Engineer: The target is the protein component of a betaproteobacterial ribonuclease P: MTSLTPARIRGSAHYRLRGTGAFEAVFRAGRRIDGRFLQLVAAPALRSPGRVGYVIGGKAIPRAVDRNRLRRRLRETLRAARPAIAIYDVIVRVKGAVATGEIHAAAAEGPVLVEKLLAARIP

The starting binder is a nanobody: QVKLEESGGGLVQAGGSLRLSCAASGRTSSIAAMGWFRQTPGKERELVAAIILSNGLTHYADSVKGRFTISRDNAKSTVYLQMNSLKPEDTAVYYCAAHDRREWKEYWGPGTQVTVSS

The predicted pose of the binder on its target:
Amino acid sequence: MTSLTPARIRGSAHYRLRGTGAFEAVFRAGRRIDGRFLQLVAAPALRSPGRVGYVIGGKAIPRAVDRNRLRRRLRETLRAARPAIAIYDVIVRVKGAVATGEIHAAAAEGPVLVEKLLAARIP
Amino acid sequence: QVKLEESGGGLVQAGGSLRLSCAASGRTSSIAAMGWFRQTPGKERELVAAIILSNGLTHYADSVKGRFTISRDNAKSTVYLQMNSLKPEDTAVYYCAAHDRREWKEYWGPGTQVTVSS
């Protein structure tokens, strides 16, 4: 298999939180910041840089198009919060049902929650 | 608009020191954090150090802890990276980055080369 692309700078793919254990560790140790639709959970990064995970399930958002749109918007939000966000391991999760017409409002909570994180003191 | 300019890079022998500076200009009052990333050819950019400008909270890559120190001069909208006990594996292009909370944007400098010879 030929290499399809050379290595390049990607803010999100290399730094993605992966695996049940990693998610569990952040949920266990992390500070929770709530919005109407989203919850942000953040702990001091275990490795540099901090990694970001997303919990956007089909039960909360049945249509894959809507889930992908929200995930893309949130990924863009977290990328633009670097370098500050890179000091944390972060999970962004959907708290309950989000209708198709509410995806924009849910995504708009991203910057609000991150700003609350950055204003807070986290050991 | 925010513009970042790095300076202080260069060639240095292993065991030596360098101090990088990153000056921010433009609408800097809403910059919430600044930091340094580095990149070697063929690899992804990696975080080296970051500082929250409001409270001075810092974070370092494991590979540089104890050797590098990030600091700030808020009056000059400038951050510094003091790099001591340099090793050949520290050779990279070092990029300054800033997060602006008002525009919700990340800003990057053009980068400065650091080369550590053995």
């Amino acid at each position: 298999m030929t290499s399809l692309t050379p290595a390049r700078i990607r803010g999100s793919a290399h730094y993605r939180l992966r695996g049940t254990g990693a998610f569990e560790a952040v949920f266990r140790a992390g500070r929770r910041i709530d919005g109407r639709f989203l919850q942000l959970v953040a702990a001091p990064a275990l490795r540099s840089p901090g990694r970001v995970g997303y919990v956007i399930g089909g039960k909360a958002i049945p249509r894959a198009v809507d889930r992908n749109r929200l995930r893309r918007r949130l990924r863009e939000t977290l990328r633009a919060a670097r370098p500050a966000i890179a000091i944390y391991d972060v999970i962004v999760r959907v708290k309950g049902a989000v209708a198709t017409g509410e995806i924009h409002a849910a995504a708009a909570e991203g910057p609000v929650l991150v700003e609350k994180l950055l204003a807070a003191r986290i050991p | 608009q925010v513009k970042l300019e790095e300076s202080g890079g260069g060639l240095v022998q292993a065991g030596g020191s360098l101090r990088l500076s990153c000056a921010a200009s433009g609408r800097t009052s809403s910059i919430a954090a600044m930091g340094w990333f580095r990149q070697t050819p063929g690899k992804e950019r990696e975080l080296v150090a970051a500082i929250i400008l409001s409270n001075g909270l810092t974070h370092y890559a494991d590979s540089v802890k104890g050797r590098f120190t990030i600091s700030r001069d808020n009056a000059k909208s400038t951050v510094y990276l003091q790099m001591n006990s340099l090793k050949p594996e520290d050779t990279a292009v070092y990029y300054c980055a800033a997060h602006d909370r008002r525009e919700w944007k990340e800003y990057w400098g053009p980068g400065t080369q650091v080369t550590v010879s053995s």

Where do they meet?

Analyst: All the structures and binding effects here are computed predictions, not measurements. Numbering runs sequentially along each chain, with no antibody scheme. The site is largely helical. In the binder's CDR3 loop, Trp104 lies against target Thr77, Pro111 and Val114, His99 hydrogen-bonds to the backbone of target Ala80, and Glu106 pairs with target Arg82. The framework covers target Pro83, CDR1 meets target Ala84, and CDR2 rests on target Ile87.

Engineer: Each step mutates the incumbent, the best binder so far. Would Trp104 to Arg make binding worse or better?

Analyst: Far worse, by prediction. The tryptophan covers its three target neighbours and hydrogen-bonds to the backbone of target Thr77. With arginine, no reliable pose emerges. A flexible, charged chain is probably a poor substitute for a broad ring on this mostly nonpolar patch.

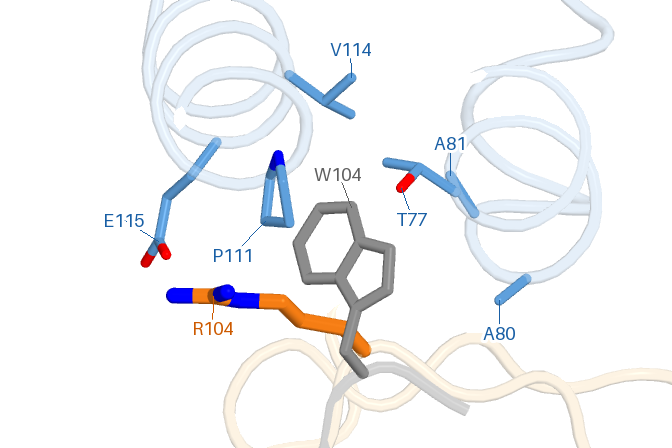
Trp104 to Arg is laid onto the earlier pose, with the old side chain gray, the new one orange, and target residues including Thr77, Pro111 and Val114 blue. Each close-up shows one of several predicted models, with close polar atoms joined by dashes; the description keeps to bonds found in a majority of the models.

Engineer: Does Leu57 to Phe with His99 to Tyr improve binding?

Analyst: No, a large regression is predicted, and the binder cannot be placed with confidence. Leu57, in CDR2, only grazes target Ile87 and Tyr88, whereas His99 bonds to target Ala80 and leans on target Ala81. Tyrosine may not fit there, though either mutation could be responsible.

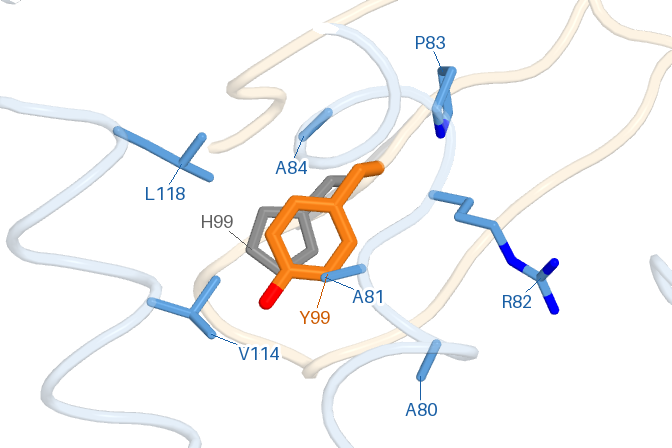
His99 to Tyr is shown with target Ala80, Ala81 and Ala84.

Engineer: After Ala98 to Leu, how well does it bind?

Analyst: Probably better than before, so this becomes the incumbent. Both side chains at this CDR3 position only brush target Arg82 and Pro83, so the contacts don't explain the predicted gain.

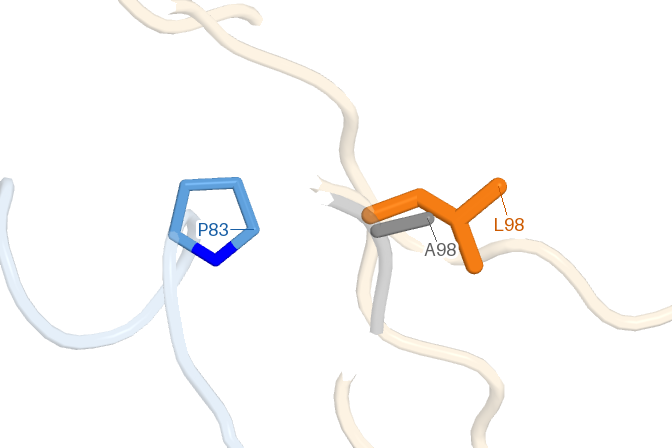
Ala98 to Leu is shown beside target Pro83.

Engineer: Would Leu98 to Phe plus Glu106 to Asp weaken binding or strengthen it?

Analyst: Weaken it greatly, in the prediction. In the incumbent, Glu106 forms salt bridges with target Arg79 and Arg82 and a backbone hydrogen bond with target Ala80. The variant binds in a different pose, with Asp106 bonded to the backbone of target Ala22 and both new residues near target Phe23. Aspartate keeps the charge but may lack the reach, or the bulkier Phe98 may displace the loop.

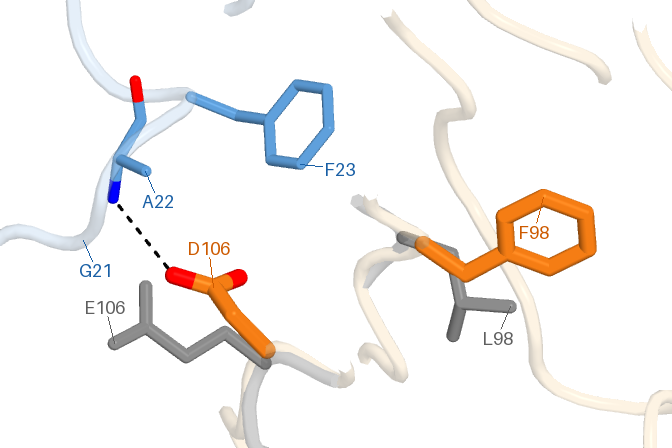
Glu106 to Asp and Leu98 to Phe appear near target Gly21, Ala22 and Phe23, with the old binder laid onto the new pose.

Engineer: Is Trp104 to Val an improvement?

Analyst: No, predicted binding falls steeply. Valine gives up the tryptophan's contacts and merely skims target Ala80. The pose shifts, breaking the backbone bonds from binder Leu47 to target Ser48 and from binder Glu106 to target Ala80. Being hydrophobic is apparently not enough here.

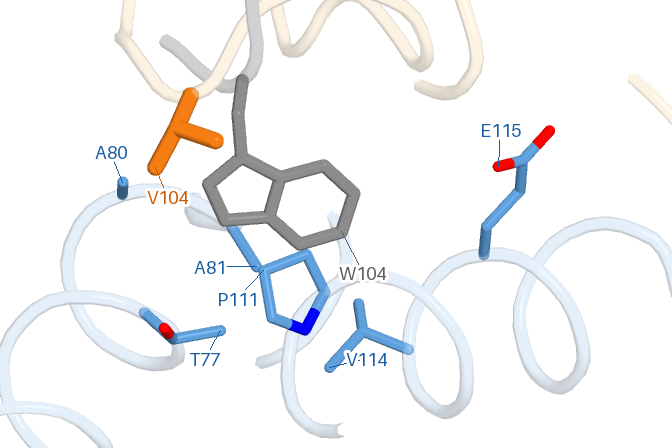
Trp104 to Val is shown among target Thr77, Ala80, Pro111 and Val114.

Engineer: How does it fare after Ile52 to Asp and Trp104 to Ile?

Analyst: It is expected to bind far less well, and has no dependable pose. Aspartate puts a charge where Ile52, in CDR2, lies against target Ile87, while isoleucine lacks the tryptophan's ring and hydrogen-bond donor. Both could hurt.

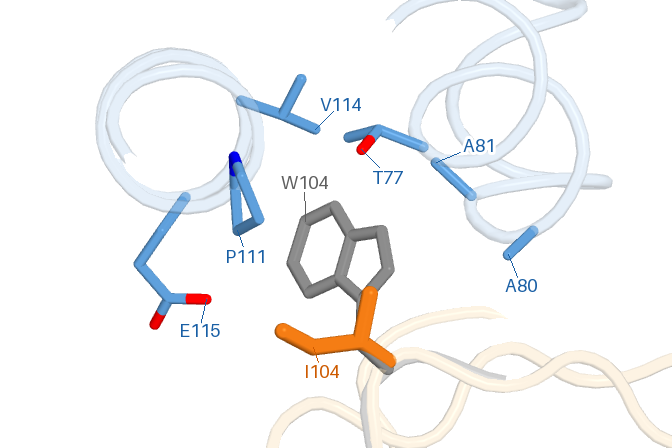
Trp104 to Ile is laid onto the earlier pose beside target Thr77, Pro111 and Val114.

Engineer: Would Gly35 to Leu with His59 to Leu make it worse or better?

Analyst: Much worse, as modelled, with its placement uncertain. Gly35, in CDR1, lightly touches target Pro83, and His59, in CDR2, rests on target Ile87. There may be no room for leucine at 35, but this step doesn't separate the two mutations.

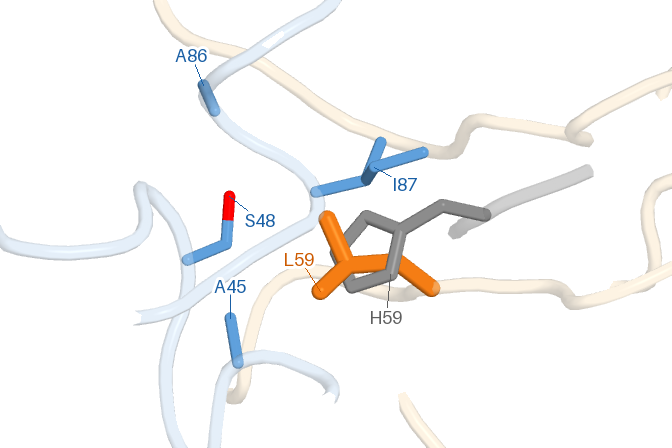
His59 to Leu is shown with target Ser48, Ala86 and Ile87.

Engineer: Does Ala33 to Ile with Leu57 to Tyr represent an improvement?

Analyst: No, a large computed regression, without a trustworthy pose. Ala33, in CDR1, sits against target Ala84, where a branched side chain might crowd the helix. Leu57 has little contact to lose, although the tyrosine could also be at fault.

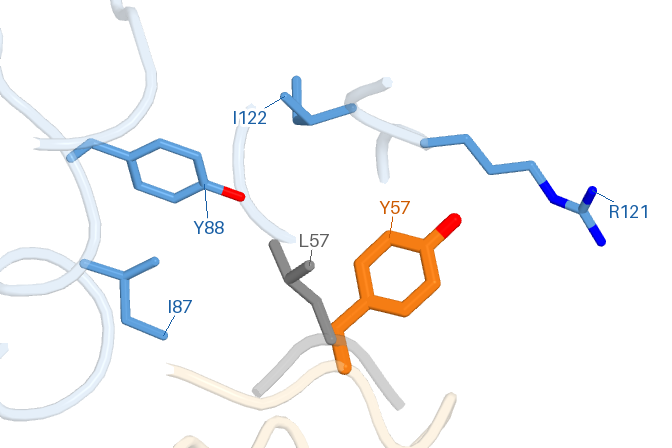
Leu57 to Tyr is laid onto the earlier pose near target Ile87, Tyr88 and Arg121.

Engineer: After Ser54 to Asn and Leu57 to Asp, how well does it bind?

Analyst: Better, the prediction suggests, and both CDR2 mutations join the incumbent. Asp57 replaces leucine's glancing contacts with packing and a salt bridge to target Arg121. Ser54 grazes target Leu118 and Ala119, but Asn54 makes no lasting contact. Binder Ile52 also leaves target Ile87, and binder Asn55 loses its bond to the backbone of target Ala120. The new charge pair plausibly outweighs those losses, though its effect isn't isolated.

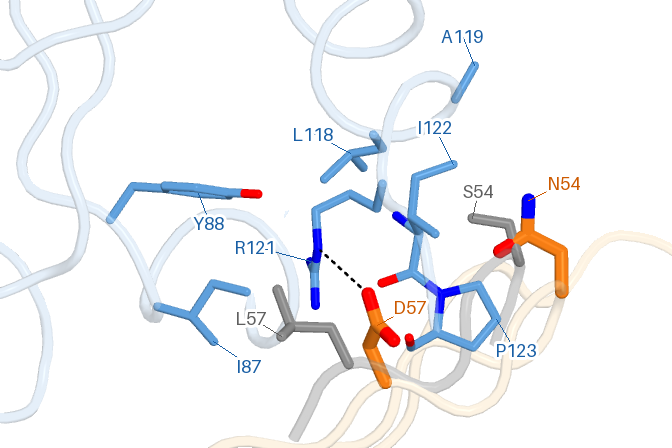
Leu57 to Asp and Ser54 to Asn are shown with target Ile87, Leu118, Ala119 and Arg121.

Engineer: Would Leu53 to Trp plus His59 to Trp hurt binding or help it?

Analyst: Help it, by prediction, and both are carried forward. Neither residue at 53 holds a contact with the target. Trp59 keeps the histidine's contact with target Ile87 and reaches target Ile122. Binder Ile52 and Asp57 now meet that same Ile122, with Asp57 bonding to its backbone. The larger ring may complete a hydrophobic cluster, though Trp53 could contribute indirectly.

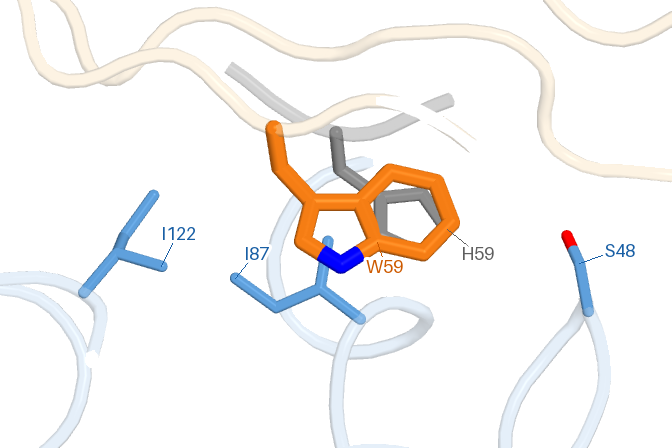
His59 to Trp is shown with target Ser48, Ile87 and Ile122.

Engineer: Is Asn55 to Gln with Glu106 to Trp an improvement?

Analyst: No, the predicted loss is large, and no convincing pose remains. Asn55, in CDR2, only skirts target Ala119 through Arg121. The likelier cause is position 106, where tryptophan cannot make glutamate's two salt bridges.

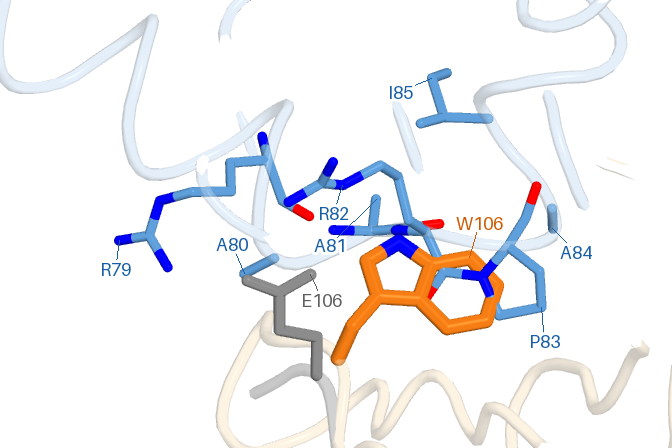
Glu106 to Trp is laid onto the earlier pose near target Arg79, Ala80 and Arg82.

Engineer: How well does it bind after Arg101 to His and Glu106 to Tyr?

Analyst: Far less well, as computed, with the pose unresolved. Arg101, in CDR3, makes only faint contact with target Glu115 in the incumbent. Tyrosine at 106 removes the negative charge facing target Arg79 and Arg82, which again seems the greater cost.

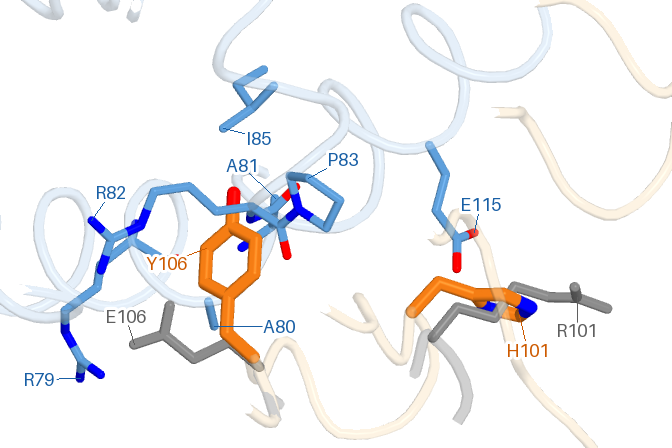
Glu106 to Tyr and Arg101 to His are laid onto the earlier pose near target Arg79, Arg82 and Glu115.

Engineer: Would Trp59 to Ile with Trp104 to Tyr be worse or better?

Analyst: Far worse in predicted binding, and the binder finds no clear position. Trp59 spans target Ile87 and Ile122, while Trp104 covers its original patch plus target Glu115. Both replacements are smaller and may leave gaps, but the pair cannot tell us whether Tyr104 alone would serve.

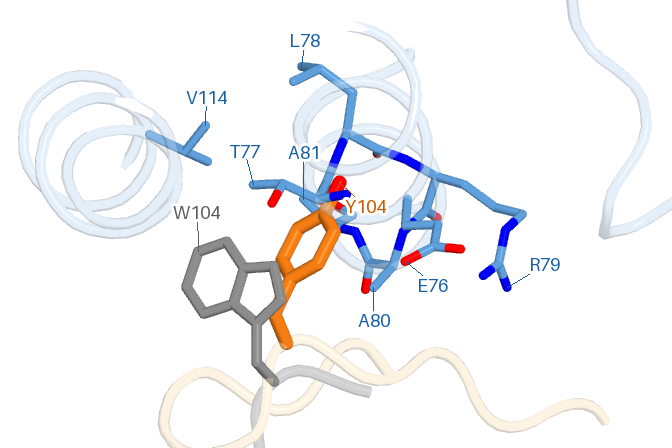
Trp104 to Tyr is laid onto the earlier pose beside target Thr77, Ala80 and Val114.

Engineer: Does Gly35 to Ala improve binding?

Analyst: No, a large regression is expected. The added methyl presses on target Pro83, which glycine hardly reaches, and binder Arg101 and Trp104 gain packing with target Glu115 and Ala81. However, binder Asp57, Trp59 and His99 lose packing with target Arg121, Ile122 and Ala80, respectively. Even a methyl may change how the binder sits, which would also fit the earlier result with leucine.

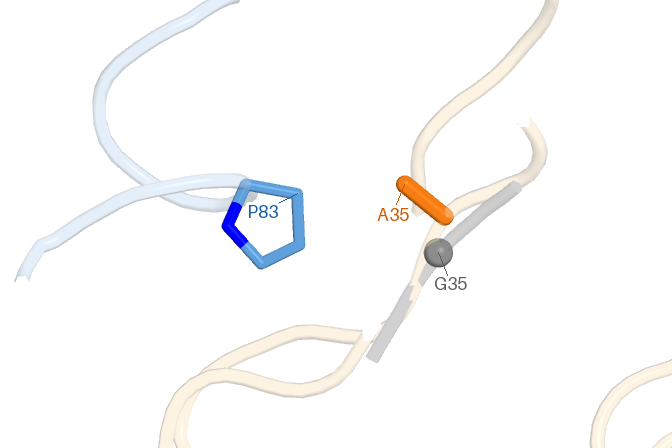
Gly35 to Ala is shown beside target Pro83.

Engineer: After Ala33 to Asp and Thr58 to Ile, how does it bind?

Analyst: Probably much less well, with no credible predicted pose. Thr58, in CDR2, just brushes target Ile122. Ala33 faces target Ala84, whose methyl offers nothing to a charge. Both replacements tried at 33 add bulk, so space may be tight, but neither comes alone.

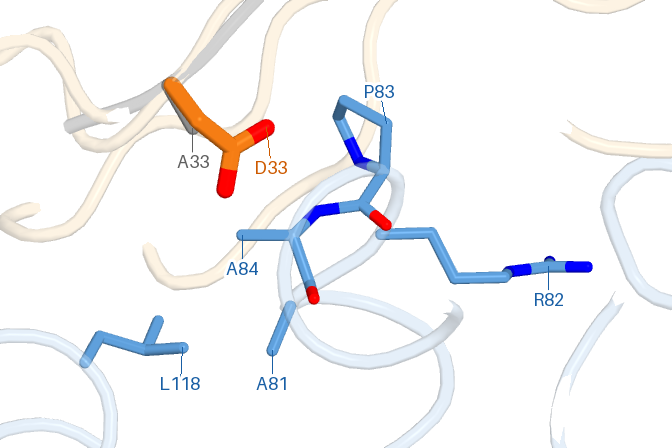
Ala33 to Asp is laid onto the earlier pose near target Pro83, Ala84 and Leu118.

Engineer: Would His99 to Phe make binding worse or better?

Analyst: Far worse, by prediction, leaving the pose in doubt. His99 nestles against target Ala80 and Ala81 and bonds to the former's backbone. Phenylalanine's ring cannot make that bond. Taken with the tyrosine variant, this suggests a need for a compact ring with a well-placed donor.

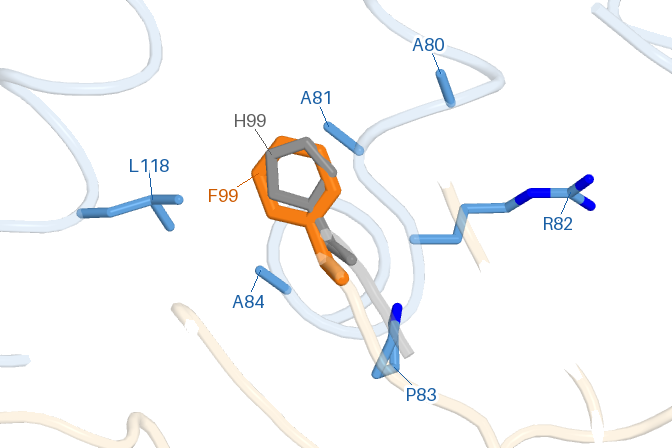
His99 to Phe is shown with target Ala80, Ala81 and Ala84.

Engineer: Which design is best overall?

Analyst: The incumbent carrying Leu53 to Trp, Ser54 to Asn, Leu57 to Asp, His59 to Trp and Ala98 to Leu. Its interface is confidently modelled, and it is predicted to bind far better than the start: QVKLEESGGGLVQAGGSLRLSCAASGRTSSIAAMGWFRQTPGKERELVAAIIWNNGDTWYADSVKGRFTISRDNAKSTVYLQMNSLKPEDTAVYYCALHDRREWKEYWGPGTQVTVSS

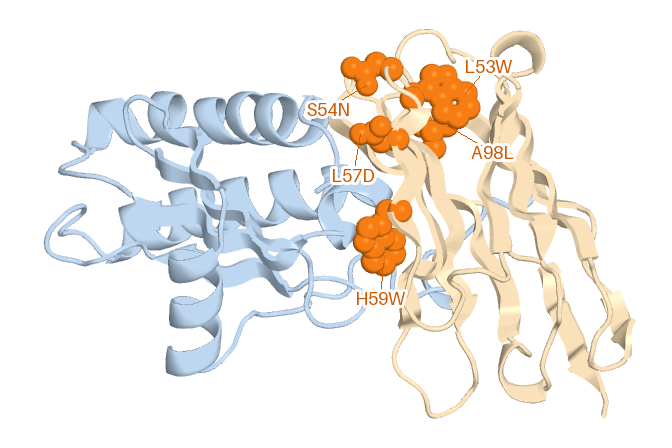
The final complex shows the target in pale blue and the binder in pale orange, with side chains that differ from the start as orange spheres.

Engineer: What does this target want from a binder?

Analyst: The predictions favor three anchors in CDR3. Trp104 supplies a broad ring over target Thr77, Pro111 and Val114. His99 offers a compact hydrogen-bond donor to target Ala80. Glu106 extends an acid to target Arg79 and Arg82, though the evidence there comes from paired mutations. Nearby, leucine is preferred to alanine at binder position 98.

In CDR2, also on paired evidence, they favor an acid at 57 facing target Arg121 and a large aromatic at 59 across target Ile87 and Ile122. Where CDR1 meets target Pro83 and Ala84, they favor keeping the binder small, with Gly35 and probably Ala33. They disfavor adding bulk there, shrinking or charging position 104, and trading the polar anchors for larger aromatic rings.